# A Helix Face, a Cysteine Loop and a Small Binder

The surface covered here is one side of a small protein: a helix studded with leucines and lysines, the loop leading into it, which holds a cysteine and a proline, and, further along, a nearby arginine and aspartate. It belongs to a sulfurtransferase TusA family protein from Oceanospirillales. Proteins of this family are known for passing sulfur along on a conserved cysteine.

Target: MQTNIKQDIIDASGLACPLPLLKVKQWLARAEPGARLRVIADDPGSARDIPRFLAASPHQLLRETRTDNIWVGEIEAGQ

Starting binder, a 66-residue minibinder: SNYYEEYIYADDDKFIIKADLYYAGDYNSLPRSENPVTFEDENGYVWEAYKEEKGDYIYVYVRRIR

The two are predicted to dock like this:
Amino acid sequence: MQTNIKQDIIDASGLACPLPLLKVKQWLARAEPGARLRVIADDPGSARDIPRFLAASPHQLLRETRTDNIWVGEIEAGQ
Amino acid sequence: SNYYEEYIYADDDKFIIKADLYYAGDYNSLPRSENPVTFEDENGYVWEAYKEEKGDYIYVYVRRIR
């Protein structure tokens, strides 16, 4: 089914590590396959930890950017 | 799960991660149970998180409280 996939946003700016990773894990545990999430994080761990978690998971990192200390990722839930 | 951790419990309102203590990374930044940290999810529910260390493992508890 095309185009009506809901995209959620987690703005984790200002949250200390590992809270952005934990929020992403919590969201993914409840997500339907194909659901999409945008994550914004600025802690020192997320730019390393979130992509590493996703790479070992059925979920997919669709794109990411890193600007100054802000990481933004777009994720698609797998299964 | 990844190489150094696994979910040992998971349902809609709670999950527990068991990780190798020597590879726990930023899980070590979590407070212990007497001062848990809180965060909101996308639906406005409130969760708490904290760690416990037992033997060679760190356990990360994440649960909804509101």
């Amino acid at each position: 089914m095309q185009t009506n996939i809901k995209q959620d946003i987690i703005d984790a700016s200002g949250l200390a590590c590992p809270l952005p990773l934990l929020k992403v894990k919590q969201w993914l545990a409840r997500a339907e396959p194909g659901a999409r999430l945008r994550v914004i994080a600025d802690d020192p761990g997320s730019a390393r930890d979130i992509p590493r978690f996703l790479a070992a998971s059925p979920h997919q990192l669709l794109r990411e950017t890193r600007t100054d200390n802000i990481w933004v990722g777009e994720i698609e839930a797998g299964q | 799960s990844n190489y150094y951790e696994e979910y040992i419990y998971a349902d809609d309102d709670k999950f527990i991660i068991k990780a190798d203590l020597y590879y726990a990374g930023d899980y070590n930044s979590l407070p212990r149970s007497e001062n848990p940290v809180t965060f909101e999810d996308e639906n406005g529910y409130v969760w708490e998180a904290y760690k416990e260390e037992k033997g060679d493992y760190i356990y990360v508890y994440v649960r909804r409280i509101r």

Every structure and every change in binding described here was computed by a model; none was measured.

In the starting model, the binder's Tyr27 and Leu30 sat against the target's Pro18, with Leu30 also reaching the target's Leu22. Binder Val37 covered the target's Leu19, and binder Phe39 lay on the target's Lys23. Charge mattered too: binder Glu5 paired with the target's Lys25, and binder Asp26 with the target's Arg48. This design was the first incumbent, and each round tried its swaps on the incumbent of the moment.

## Asn2 to Gly, with Phe39 to Thr

The binder was changed by Asn2 to Gly and Phe39 to Thr, and what followed for predicted binding was a large impairment. The incumbent stayed. Loop residue Asn2 had only grazed the target's Ala56, while Phe39, on the third strand, had covered Lys23. The model could not settle on a placement for the variant. Threonine is smaller than phenylalanine, which may have left Lys23 less covered.

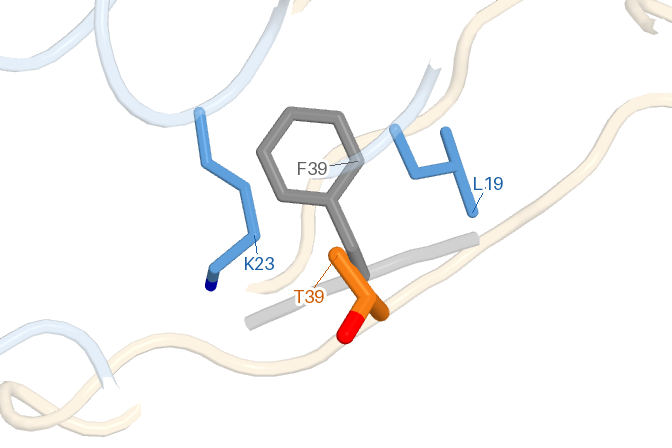
Close-up of Phe39 to Thr laid onto the earlier design's pose, with the old side chain gray, the new one orange, and the target's Leu19 and Lys23 blue. Here and below, any dashes link polar atoms that lie close in one sampled model; the text goes by what most predictions agree on, which may be fewer bonds.

## Leu30 to Ile, with Phe39 to Glu

Binding was examined next for Leu30 to Ile with Phe39 to Glu, and the predicted result was rough parity with the incumbent, which was kept. The binder sat differently. Ile30, in its loop, now rested on the target's Cys17 instead of Pro18 and Leu22, and Glu39 only brushed Leu19. The contacts do not show why these losses cost so little.

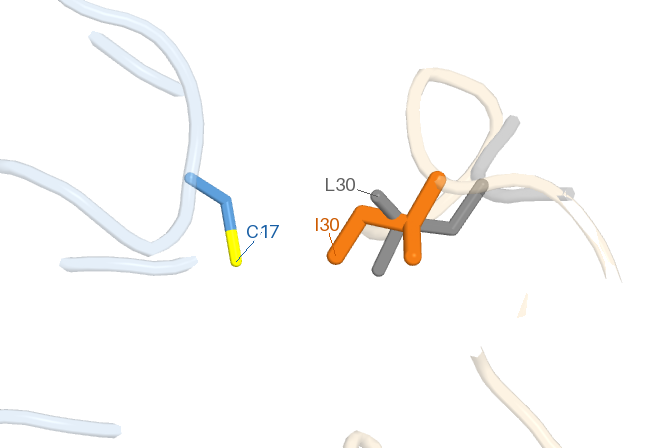
Close-up of Leu30 to Ile, the old binder laid onto the new pose, with the target's Cys17.

## Ser29 to Leu, with Phe39 to Pro

Introduced together, Ser29 to Leu and Phe39 to Pro were a severe predicted setback for binding, and the incumbent stood. Ser29 had lightly touched the target's Cys17 from its loop; Phe39 had covered Lys23. No trustworthy placement emerged for the pair. Proline fits poorly within a strand, so it may have disturbed the binder's own fold.

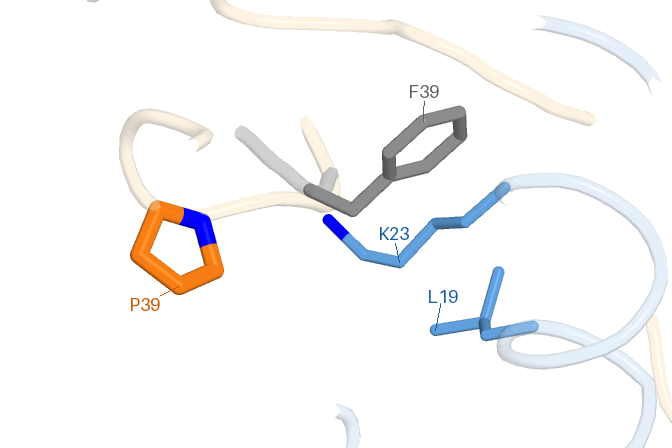
Close-up of Phe39 to Pro laid onto the earlier design's pose, with the target's Leu19 and Lys23.

## Tyr27 to Met, with Leu30 to Trp

The binder was changed by Tyr27 to Met and Leu30 to Trp, and a large impairment of binding was predicted. Neither swap was kept. Tyr27 had rested on the target's Pro18 and hydrogen-bonded to Lys25; Leu30 had packed against Pro18 and Leu22. The new arrangement could not be modelled with confidence. Methionine cannot replace tyrosine's hydrogen bond, a likely part of the cost.

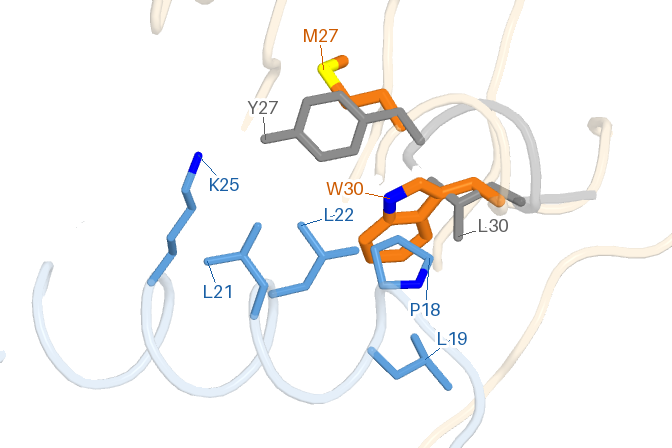
Close-up of Tyr27 to Met and Leu30 to Trp laid onto the earlier design's pose, with the target's Pro18, Leu19, Leu21, Leu22 and Lys25.

## Tyr27 to Lys, with Phe39 to Trp

For the variant with Tyr27 to Lys and Phe39 to Trp, the predicted result was a heavy loss relative to the incumbent, which remained in place. Tyr27 had bonded to the target's Lys25, and Phe39 had lain on Lys23. The model gave no dependable position for either replacement. A lysine at 27 probably met repulsion from the like-charged Lys25.

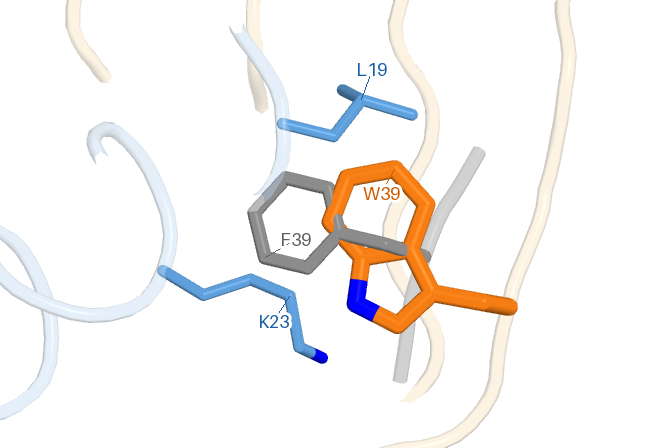
Close-up of Phe39 to Trp, with the target's Leu19 and Lys23.

## Val37 to Ile, with Glu40 to Lys

Introduced into this binder, Val37 to Ile and Glu40 to Lys were predicted to be a major setback for binding, so the incumbent held. Both residues are on the third strand. Val37 had packed on the target's Leu19, and Glu40 had hydrogen-bonded to Lys23 through its backbone. The variant's pose was unreliable. Lys40 put positive charge near Lys23, which may have hurt.

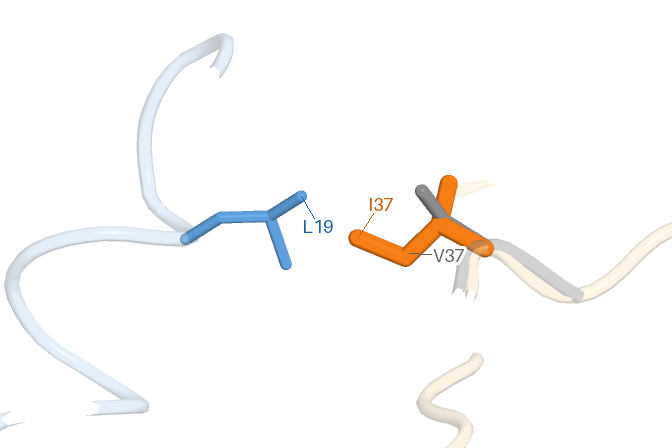
Close-up of Val37 to Ile laid onto the earlier design's pose, with the target's Leu19.

## Leu30 to Glu, with Phe39 to Gln

The binder was changed by Leu30 to Glu and Phe39 to Gln; what followed, by prediction, was a large impairment of binding. The incumbent was unchanged. Leu30 had filled a greasy spot by the target's Pro18 and Leu22, and Phe39 had covered Lys23. Again the model found no convincing placement. A charged glutamate probably suits that greasy spot badly.

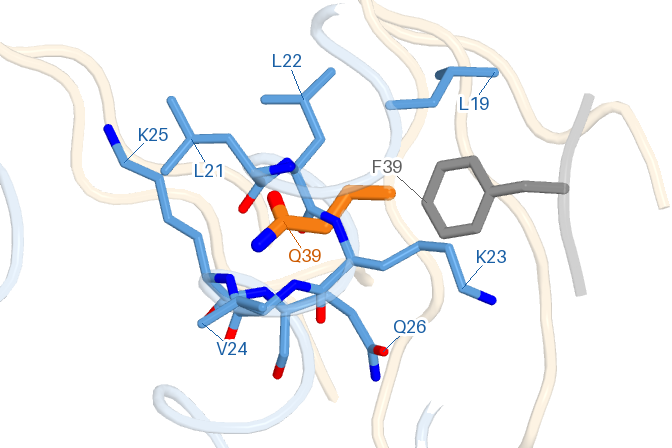
Close-up of Phe39 to Gln laid onto the earlier design's pose, with the target's Leu19, Leu21, Leu22, Lys23, Val24, Lys25 and Gln26.

## Glu42 to Asn, with Asn43 to Tyr

Binding was examined for Glu42 to Asn with Asn43 to Tyr, and the predicted result was a large gain over the incumbent. Both swaps were carried forward. In the loop after the third strand, Glu42 had packed on the target's Trp27. Asn42 instead hydrogen-bonded through its side chain to the backbone of Ile9. Position 43 had no steady target contact before or after, while binder Ile17 newly packed on Lys25. Asparagine's uncharged polar group plausibly suits exposed backbone.

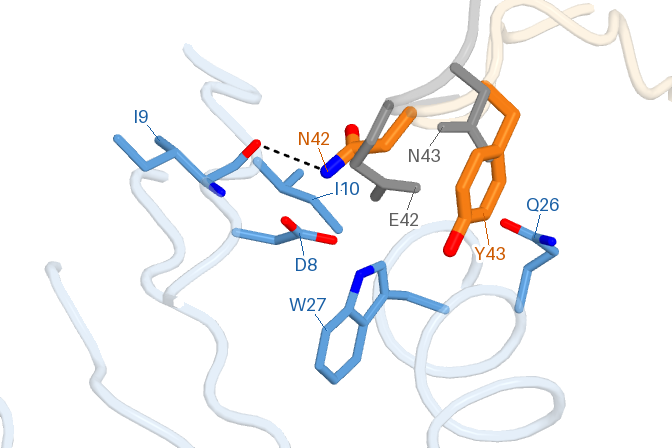
Close-up of Glu42 to Asn and Asn43 to Tyr, with the target's Asp8, Ile9, Ile10, Gln26 and Trp27.

## Ala10 to Val, with Leu30 to Ile

Introduced into the new incumbent, Ala10 to Val and Leu30 to Ile were predicted to be a severe setback for binding, and neither was kept. Ala10, on the first strand, had no steady target contact; Leu30 still packed on Pro18 and Leu22. The model lost confidence in the pose, and the earlier contacts do not explain why.

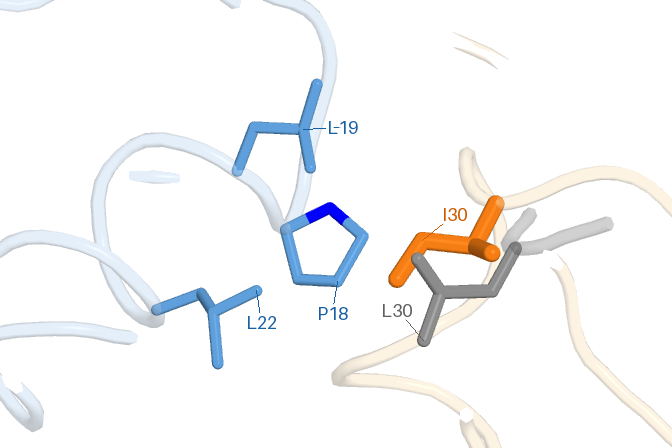
Close-up of Leu30 to Ile, with the target's Pro18, Leu19 and Leu22.

## Phe15 to Leu, with Leu30 to Ile

The binder was changed by Phe15 to Leu and Leu30 to Ile, with a large impairment of binding predicted. The incumbent remained. Phe15, on the second strand, had packed on the target's Gln26, and Leu30 on Pro18 and Leu22. No firm pose came back. Both swaps keep greasy side chains, so their chemistry alone offers no clear reason.

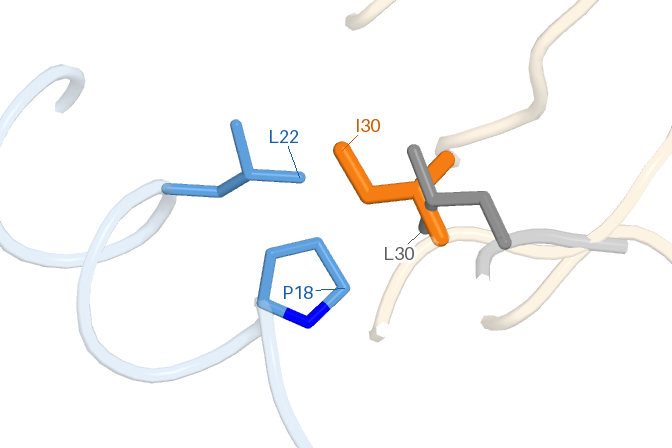
Close-up of Leu30 to Ile laid onto the earlier design's pose, with the target's Pro18 and Leu22.

## Asp26 to Gln, with Leu30 to Ile

For Asp26 to Gln with Leu30 to Ile, the predicted result was a heavy loss relative to the incumbent, which stayed. Loop residue Asp26 had touched the target's Cys17 and paired with Arg48, though it also lay near the like-charged Asp49. Leu30 had its usual greasy neighbors. The variant's placement was uncertain. Glutamine carries no charge to pair with Arg48, a possible part of the loss.

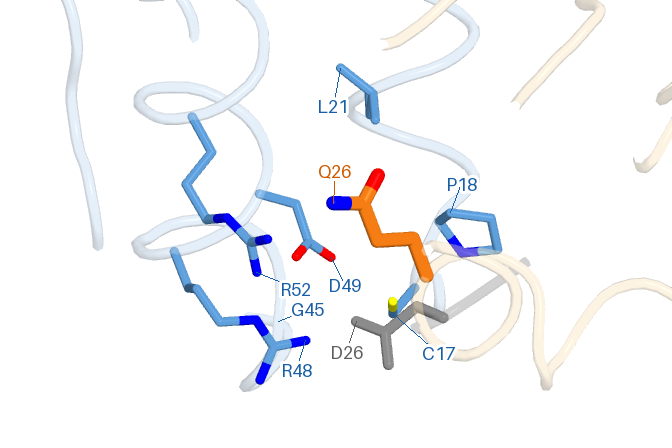
Close-up of Asp26 to Gln, with the target's Cys17, Pro18, Leu21, Gly45, Arg48, Asp49 and Arg52.

## Phe15 to Leu, with Val37 to Tyr

Introduced together, Phe15 to Leu and Val37 to Tyr were a predicted improvement for binding, a plain one, and both were carried forward. Leu15 packed on the target's Leu22 as well as Gln26, and Tyr37 kept Val37's place on Leu19. The pose shifted: binder Tyr7 now packed on Lys25 and Ala29, and the backbone of Asp11 bonded to Gln26. The price was Asp26's pairing with Arg48, Leu30's contact with Leu22 and Glu40's backbone bond to Lys23. The broader greasy contact at 15 may have helped.

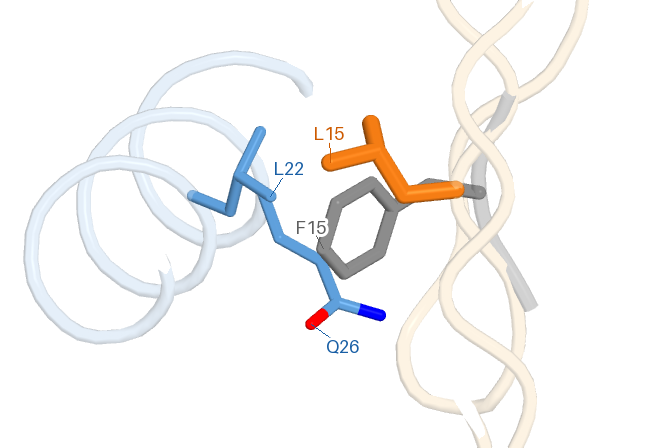
Close-up of Phe15 to Leu, the old binder laid onto the new pose, with the target's Leu22 and Gln26.

## Ala10 to Val, with Thr38 to Ile

The binder was changed by Ala10 to Val and Thr38 to Ile, and a large impairment of binding was predicted. The incumbent stood. Val10 packed on the target's Ala29, which Ala10 had only grazed along with Arg30; position 38 touched nothing steadily either way. The pose shifted, Tyr7 lost Lys25 and Ala29, and Glu6 replaced Glu5 as Lys25's partner. Valine's extra bulk may have pushed the first strand out of place.

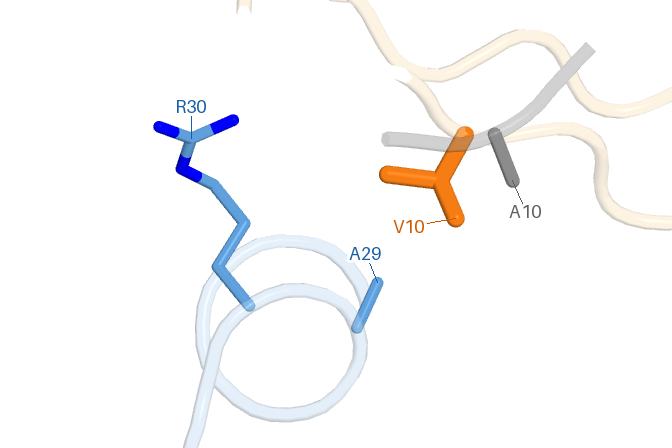
Close-up of Ala10 to Val, the old binder laid onto the new pose, with the target's Ala29 and Arg30.

## Tyr7 to Ile, with Leu30 to Ile

Binding was examined for Tyr7 to Ile with Leu30 to Ile, and the predicted result was a plain gain over the incumbent. Both swaps were carried forward. Ile7, on the first strand, still packed on the target's Lys25 and Ala29, and Ile30 still packed on Pro18. Ala10's backbone gained a bond to Arg30, while Phe39 lost Lys23 and Val60 lost Leu22. The new backbone bond may have helped, but the contacts are mixed.

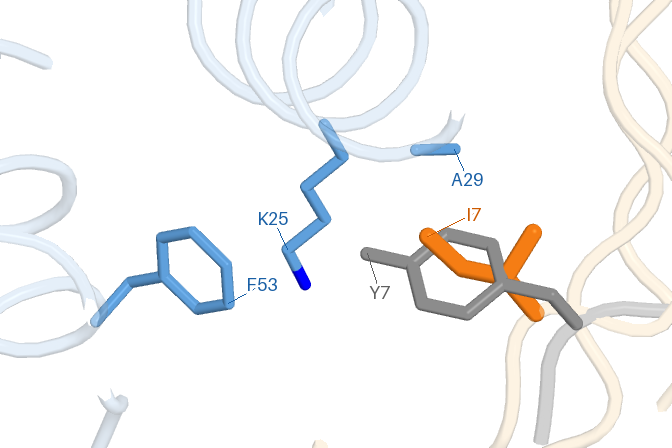
Close-up of Tyr7 to Ile, with the target's Lys25, Ala29 and Phe53.

## Ile7 to Met, with Asp26 to Phe

Introduced into this binder, Ile7 to Met and Asp26 to Phe were predicted to be a severe setback for binding, and the incumbent was kept. Met7 held Lys25 and Ala29 and added Gln26. Phe26 packed on Pro18, Leu21 and Asp49, where Asp26 had touched Leu21. Yet Tyr27 lost its bond to Lys25, Asp11 its packing on Arg30, and Val62 its hold on Leu22. Phenylalanine's bulk may have displaced these neighbors.

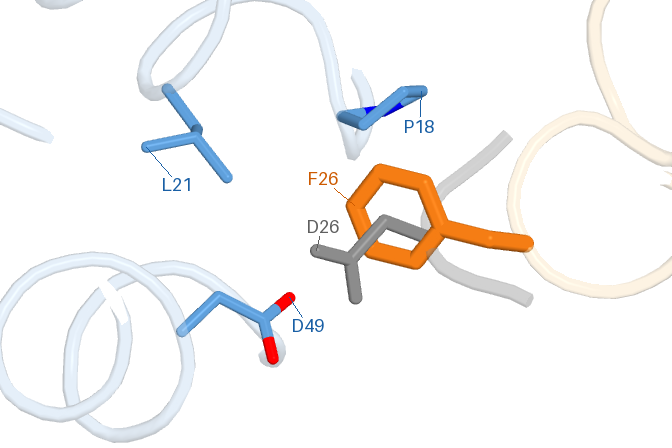
Close-up of Asp26 to Phe, with the target's Pro18, Leu21 and Asp49.

## Ile7 to Gln, with Asp13 to Asn

The binder was changed by Ile7 to Gln and Asp13 to Asn, and what followed for predicted binding was a large impairment. Neither was kept. Gln7 lost the target's Lys25 and Ala29 altogether, while position 13, in a loop, grazed Gln26 as before. Glu6 took over from Glu5 at Lys25, and Asp26 left Leu21. Polar glutamine probably suits the patch beside Ala29 less well than isoleucine.

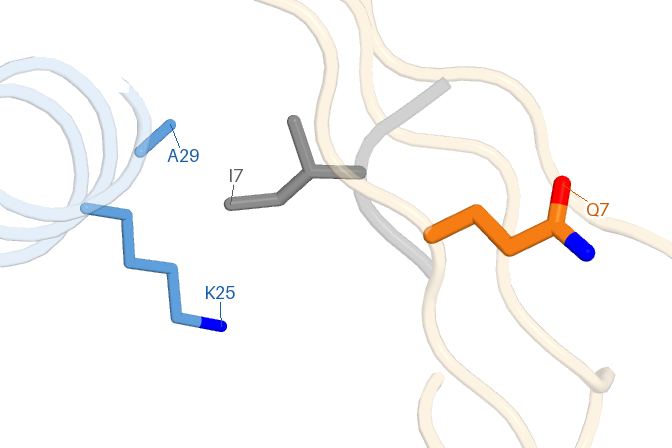
Close-up of Ile7 to Gln, with the target's Lys25 and Ala29.

## Lys14 to Arg, with Ile30 to Ala

For Lys14 to Arg with Ile30 to Ala, the predicted result was a heavy loss relative to the incumbent, which stayed. Lys14, on the second strand, had only grazed the target's Gln26, and Ile30 had packed on Pro18. The model reached no secure pose. Alanine is probably too small to cover Pro18 as isoleucine did.

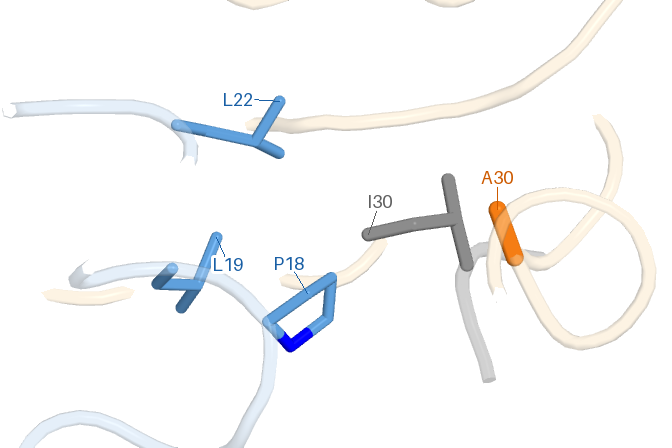
Close-up of Ile30 to Ala laid onto the earlier design's pose, with the target's Pro18, Leu19 and Leu22.

## Tyr27 to Ile, with Ser29 to Asn

Introduced together, Tyr27 to Ile and Ser29 to Asn were a major predicted setback for binding, and the incumbent held. Tyr27 had packed on the target's Leu22 and bonded to Lys25; Ile27 merely grazed Pro18. Ser29's side chain had bonded to the backbone of Cys17, but Asn29 only brushed Cys17 and Pro18. Asp12 gained a salt bridge with Arg30, while Ala10 lost its backbone bond there. Isoleucine cannot make tyrosine's hydrogen bond, which probably contributed.

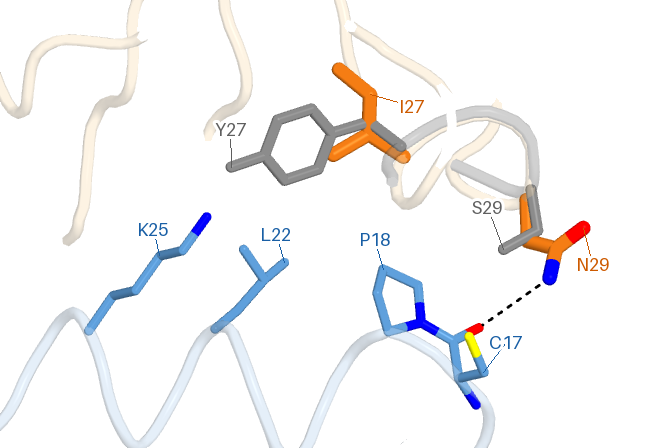
Close-up of Tyr27 to Ile and Ser29 to Asn, with the target's Cys17, Pro18, Leu22 and Lys25.

## The design left standing

The overall best was the incumbent formed by Tyr7 to Ile and Leu30 to Ile, on top of Glu42 to Asn, Asn43 to Tyr, Phe15 to Leu and Val37 to Tyr. Its predicted binding was far better than the starting design's, and its modelled interface was confident.

Final binder: SNYYEEIIYADDDKLIIKADLYYAGDYNSIPRSENPYTFEDNYGYVWEAYKEEKGDYIYVYVRRIR

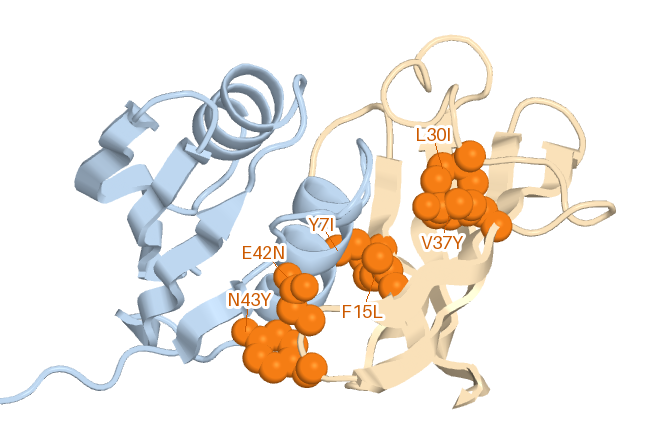
The whole final complex, with the target pale blue, the binder pale orange, and the side chains that differ from the start shown as orange spheres.

## What this target wants from a binder

The predictions favor greasy side chains against the helix: Ile7 by the target's Lys25 and Ala29, Leu15 on Leu22 and Gln26, Ile30 on Pro18, and Tyr37 on Leu19. Context matters, though. Leu15 and Ile30 lost when tried together early on, yet each later won with a different partner.

Tyr27 looks best left as tyrosine, able both to pack on Leu22 and to hydrogen-bond to Lys25; methionine, lysine and isoleucine all came in losing pairs. Ser29 is favored for its bond to Cys17's backbone. At the target's edge strand and the loop after it, Asn42 and Tyr43 now hydrogen-bond to the backbone, Asn42 at Asp11 and Ser13, Tyr43 at Ile9 and Asp11. Acidic side chains suit the lysines, Glu5 at Lys25 and Asp41 at Lys23.

What to avoid is less certain, because every swap came with another. The predictions advise against added positive charge near the lysines, against charge, tryptophan or alanine at 30, and against valine at 10, where a small residue is favored. Asp26 is best left alone, despite sitting near Asp49. At 39, phenylalanine is the safe choice: threonine, proline, tryptophan and glutamine all came in losing pairs, and glutamate only in one that broke even.